# Mutating a minibinder against a Psychrobacter DUF3077 protein

The target was a DUF3077 domain-containing protein from Psychrobacter, or possibly one domain of it, and the binder was a 65-residue miniprotein.

Target sequence: MPNSIRKTSNNQTTTNSPQAIDAQSRQRKVIDVTFADDDEVILMPSIMLSDIACDLTGAITVLNDIGALLHLIYKQEITPSQAMSMARLSHDAADTWANLLCSQLNIINEPLAMTGYGKEGSQ

Starting binder: MEFFLKFPRERYIDEDGERKYVYLVVRIQLDEDGNLSITDFVEVKNENGEVVEEYVISVVIILKN

The binder laid its strands against a mostly helical surface. Along its first strand, Phe3, Leu5, Phe7 and Pro8 covered a largely nonpolar stretch including the target's Leu69, Leu72, Ala93 and Trp97. The binder's Val26, Ile28, Leu36 and Ile38 gathered around target Met86 and Leu89, while its Arg11 and Arg19 formed salt bridges at an acidic patch, Asp51 and Asp55.

All structures and binding outcomes here were computed, with none measured in the lab. In each round, a script mutated the parent, meaning the best design so far.

## Round 1: F3W

The binder's Phe3, on the first strand, rested against the target's Ala68, Leu69 and Leu72. A note on F3W: predicted binding went up, and the mutant became the parent.

Trp3 kept those contacts and also reached Asp65, although binder Met1 lost touch with Leu72. The larger indole ring probably covered more of this helix face.

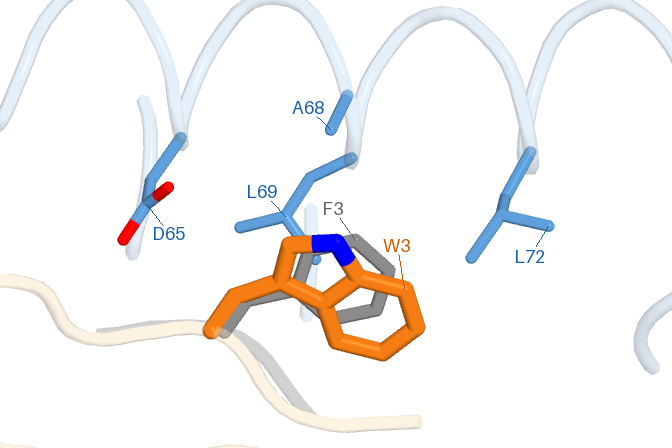
F3W beside target Asp65, Ala68, Leu69 and Leu72, with the old side chain in gray, the new one in orange and the target's residues in blue. Throughout, dashed lines are the polar contacts of just the one model drawn; the text goes by what most predictions agree on, which may be fewer bonds.

## Round 2: F4K

Next door, the binder's Phe4 made a backbone hydrogen bond to target Asp65. The way I saw it, F4K was a loss for predicted binding, and the parent stayed.

Lys4 only grazed Asp65, with no hydrogen bond and no salt bridge. Aromatic residues tend to favor strands more than lysine does, so the ring may have helped hold the backbone in position.

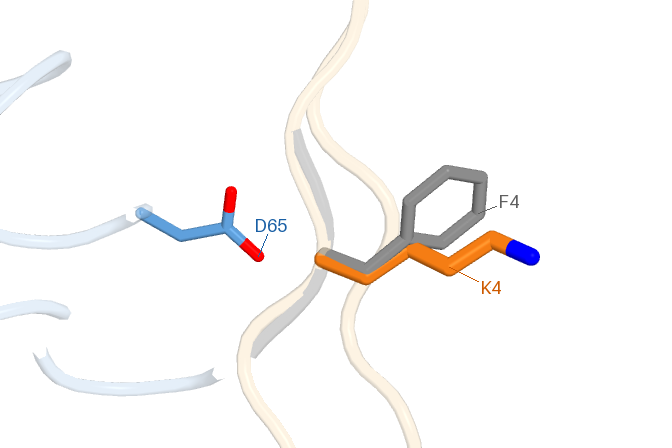
F4K with the target's Asp65.

## Round 3: Y21L

On the second strand, the binder's Tyr21 hydrogen-bonded to target Asp51 and leaned on Cys54. Y21L was a loss for modelled binding and was dropped.

Leu21 gave up the hydrogen bond and just brushed Cys54. A branched, greasy side chain may have been an awkward neighbor for this polar patch.

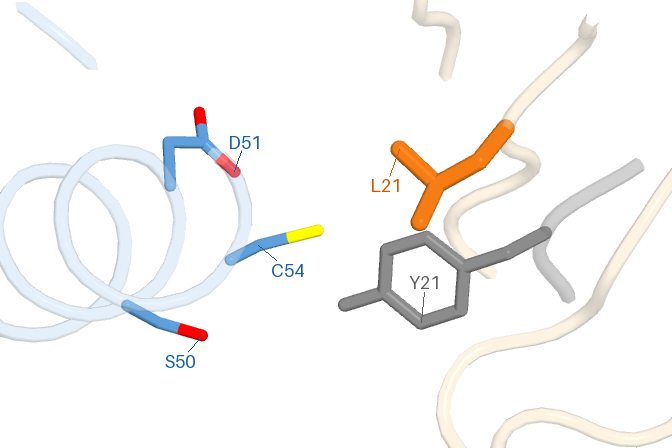
Y21L near the target's Ser50, Asp51 and Cys54.

## Round 4: I28L

The binder's Ile28, also on the second strand, touched target Leu69 and Leu89. Adding I28L was predicted to make binding tighter, so it joined F3W in the parent.

Leu28 held both leucines and picked up Met86, while binder Trp3 lost Ala68. Leucine is the same size as isoleucine but branches farther from the backbone, which probably suited the shape of this hydrophobic cluster.

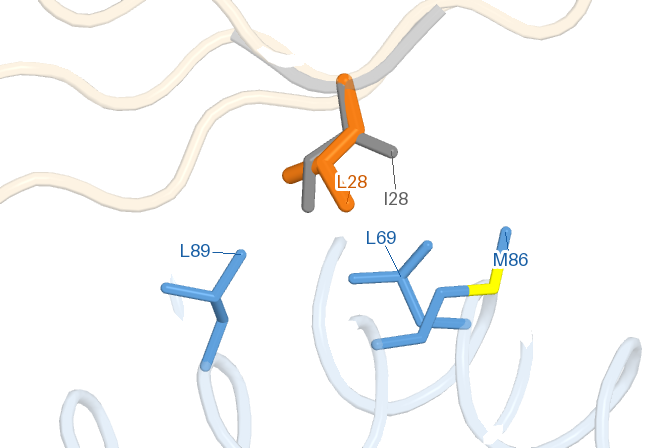
I28L among the target's Leu69, Met86 and Leu89.

## Round 5: L63P

The binder's Leu63, in a loop near the C-terminus, made only glancing contact with target Gln82. With L63P, computed binding stayed put, and the mutation was not kept.

Pro63 skimmed Thr79 and Gln82. A peripheral loop could presumably absorb proline's rigid backbone.

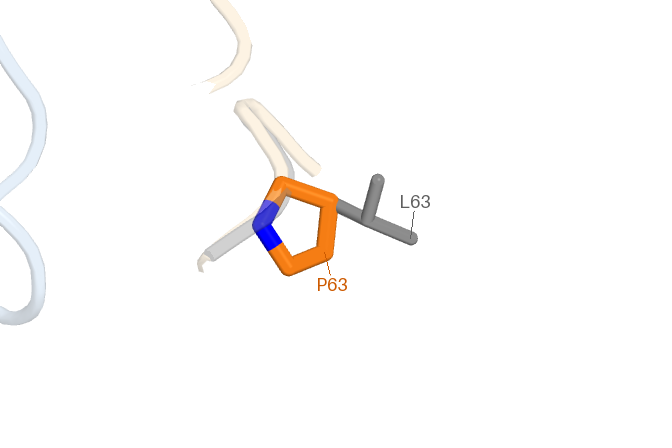
L63P, with no target residue close enough to draw.

## Round 6: D40Y

Asp40, on the binder's third strand, had no consistent contact with the target. As I read it, D40Y was a non-event for predicted binding, so the parent kept its aspartate.

Tyr40 reached just the edge of target Leu89, probably burying too little surface to matter.

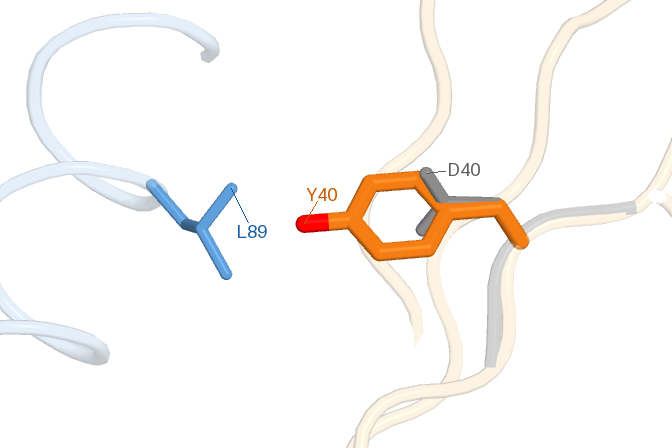
D40Y with the target's Leu89.

## Round 7: E10D

Glu10 lay on the binder's first strand without a lasting target contact. E10D was binding-neutral in the prediction and was set aside.

Asp10 found no partner either. Shortening the side chain preserved its charge and apparently left the interface alone.

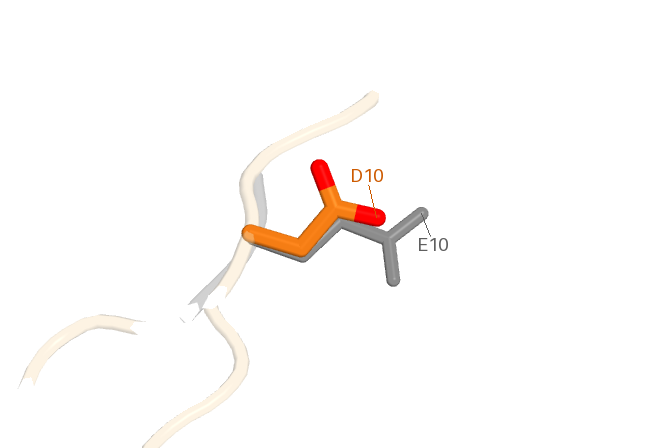
E10D, with no target residue near enough to show.

## Round 8: L28V

The parent's Leu28 nestled against target Leu69, Met86 and Leu89. Putting L28V into the binder was expected to make binding much weaker, and leucine stayed.

Val28 retained only Leu69. Binder Trp3 regained Ala68 and Leu30 settled against Ile78, but that did not compensate. The order of leucine, then isoleucine, then valine suggested that this position needed enough reach to fill the space toward Met86 and Leu89.

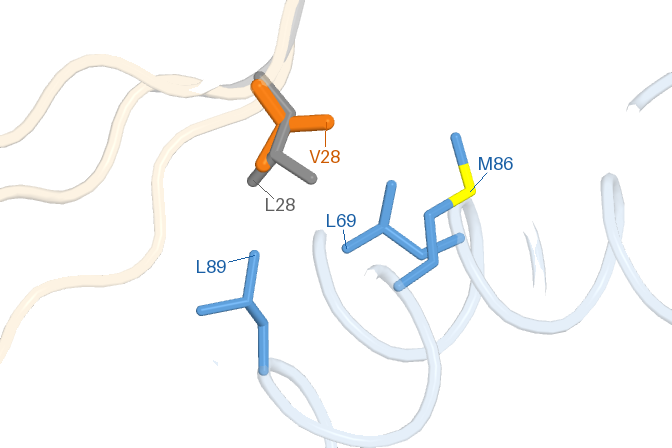
L28V among the target's Leu69, Met86 and Leu89.

## Round 9: Y21A

The binder's Tyr21 still had its hydrogen bond to target Asp51 and its contact with Cys54. A note on Y21A: predicted binding held about level, and the parent was unchanged.

Ala21 made no regular target contact, so the tyrosine's interactions looked dispensable. Their loss alone therefore could not explain Y21L. Leucine itself may have fitted poorly, though the contacts did not show how.

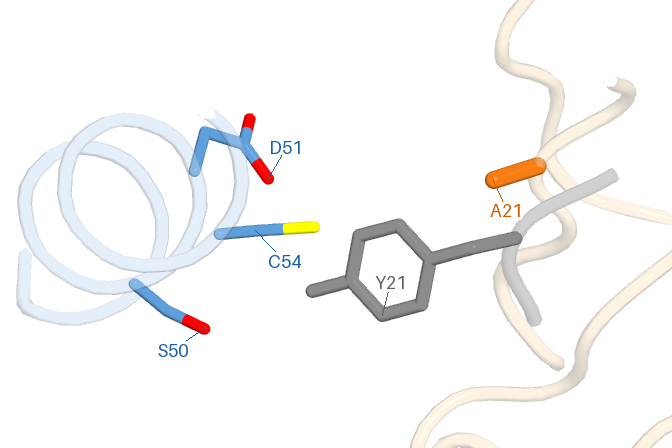
Y21A near the target's Ser50, Asp51 and Cys54.

## Round 10: L30I

By this point, Leu30 on the binder's second strand only brushed target Ile78 and Gln82. To my eye, L30I made no real difference to modelled binding, and it was not carried forward.

Ile30 lay against Met86 instead. Binder Leu28 and Leu36 already touched that methionine, which may have left little to gain.

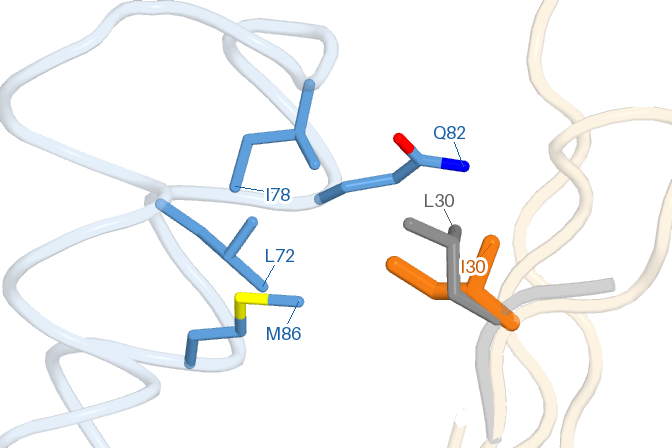
L30I with the target's Leu72, Ile78, Gln82 and Met86.

## Round 11: K6I

On the first strand, the binder's Lys6 formed a backbone hydrogen bond with target Trp97. K6I was neutral for computed binding, so lysine remained.

Ile6 preserved the bond and added packing against Val62 and Trp97. The contacts did not explain why that extra packing brought no benefit.

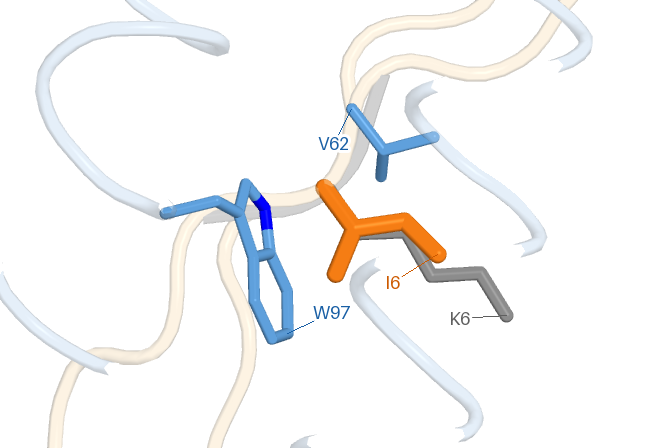
K6I beside the target's Val62 and Trp97.

## Round 12: R11K

The binder's Arg11, farther along that strand, formed salt bridges with target Asp51 and Asp55. Adding R11K left expected binding much the same, and it was passed over.

Lys11 kept both bridges and also pressed against Asp51. Either positively charged side chain seemed able to serve this patch.

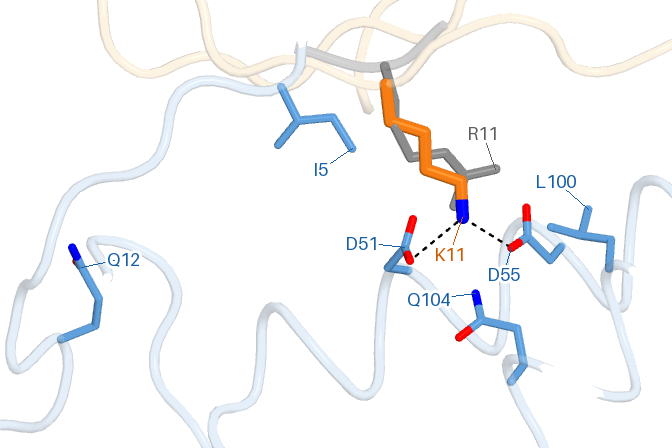
R11K with nearby target residues, including Asp51 and Asp55.

## Round 13: V60E

Val60, on the binder's fourth strand, had no persistent contact with the target. With V60E, predicted binding hardly moved, and the parent stood.

Glu60 did not engage the target either, which probably made the new charge easy to tolerate. Elsewhere, binder Pro8 lost its contact with Leu100 at no evident cost.

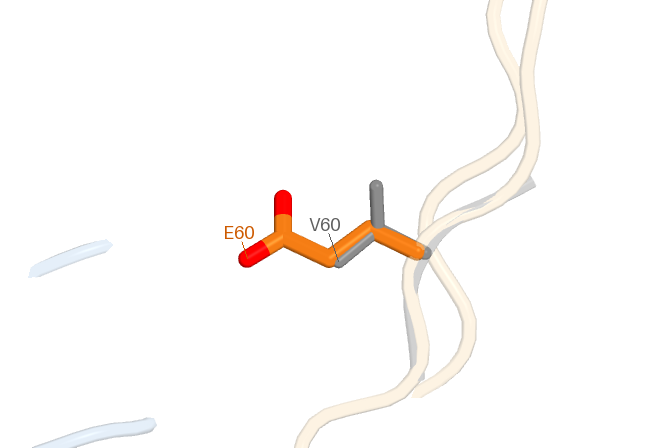
V60E, with no target residue within drawing range.

## Round 14: F7Q

The binder's Phe7, on the first strand, lay across target Asp92, Ala93 and Thr96. I read F7Q as a loss for modelled binding, and phenylalanine was retained.

Gln7 still touched Ala93 and Thr96 and even hydrogen-bonded to the threonine. However, it lost Asp92, and binder Leu5 came away from Ala93. The new polar bond apparently could not replace a broad, flat ring against the helix.

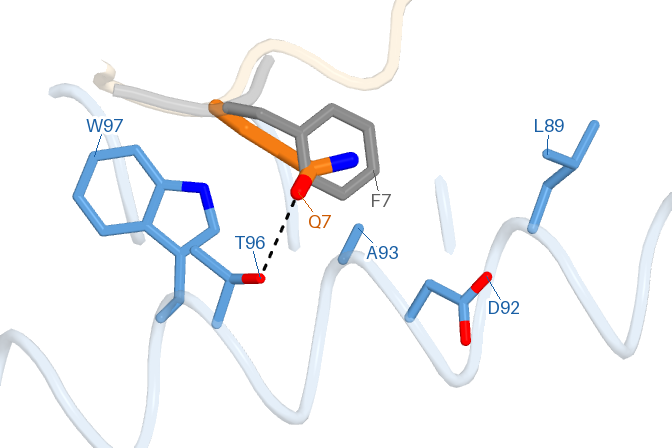
F7Q with the target's Leu89, Asp92, Ala93, Thr96 and Trp97.

## Round 15: D33E

Asp33 sat in a binder loop with no stable target contact. D33E was predicted to be binding-neutral and was left out.

Glu33 was similarly unengaged, as might be expected of a conservative swap outside the interface.

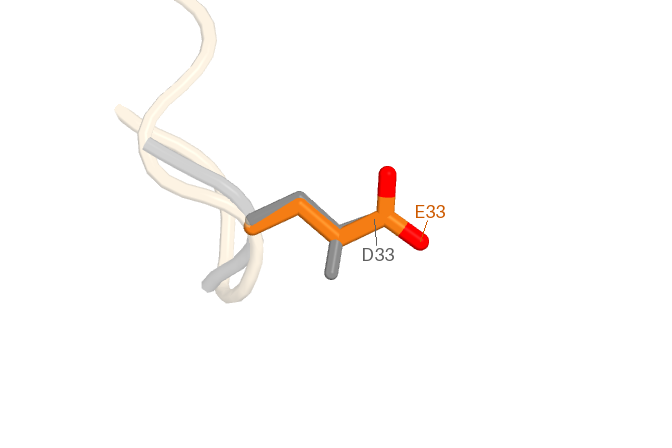
D33E, with the old binder laid onto the new pose and no target residue close enough to draw.

## Round 16: P8H

The binder's Pro8, on the first strand, was tucked against target Trp97 and Leu100. Introducing P8H was predicted to weaken binding greatly, and the parent kept its proline.

His8 lost both contacts and merely grazed Thr96. Binder Arg11 also gave up its salt bridge to Asp55, while gaining packing against Asp51. Proline probably supplied both a compact surface for the tryptophan and a backbone shape that positioned the residues after it.

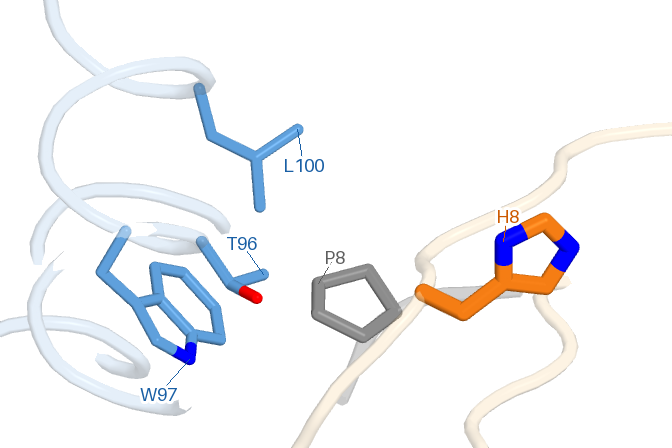
P8H near the target's Thr96, Trp97 and Leu100.

## Round 17: F4Y

The binder's Phe4 still made its backbone hydrogen bond to target Asp65. A note on F4Y: computed binding stayed put, and the mutation was not adopted.

Tyr4 preserved the bond that lysine had lost, consistent with an aromatic residue supporting the strand here.

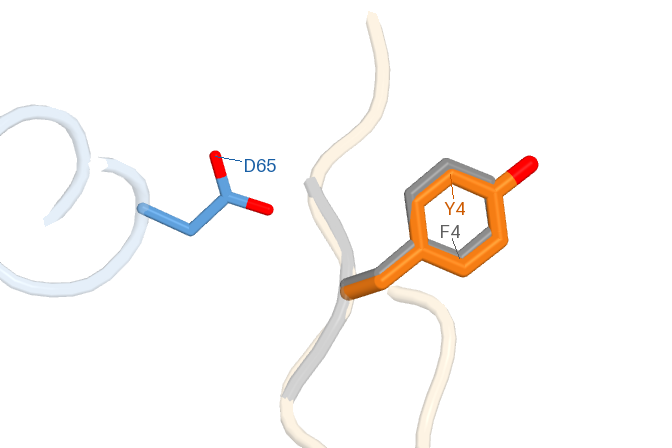
F4Y with the target's Asp65.

## The final design

The best design overall carried F3W and I28L. Its predicted binding was far better than that of the starting design, and its interface was modelled with confidence.

Final binder: MEWFLKFPRERYIDEDGERKYVYLVVRLQLDEDGNLSITDFVEVKNENGEVVEEYVISVVIILKN

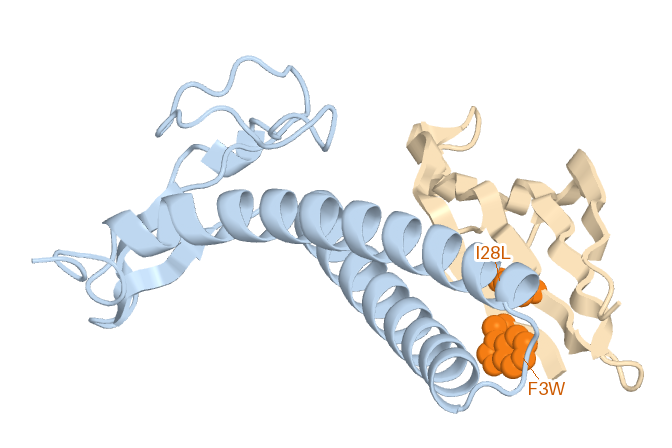
The final complex, with the target in pale blue, the binder in pale orange and the side chains changed by F3W and I28L as orange spheres.

## What this target wants from a binder

The predictions favored well-fitted packing against the target's helices. That meant tryptophan at binder position 3 over target Leu69 and Leu72, and leucine at 28 among Leu69, Met86 and Leu89. It also meant keeping phenylalanine at 7 against Ala93 and Thr96, and proline at 8 against Trp97. The binder's Leu5, Val26, Leu36 and Ile38 completed this nonpolar surface but were never mutated.

Around that core, either phenylalanine or tyrosine at binder position 4 maintained the backbone bond to target Asp65. Arginine or lysine at 11 paired with Asp51 and Asp55, although no uncharged residue was tried there. Binder positions 6, 10, 30, 33, 40, 60 and 63 tolerated the substitutions tested without a predicted gain.

The predictions argued most strongly against shrinking position 28 to valine or replacing Pro8 with histidine. They also disfavored lysine at 4, glutamine at 7 and leucine at 21, even though alanine at 21 was tolerated.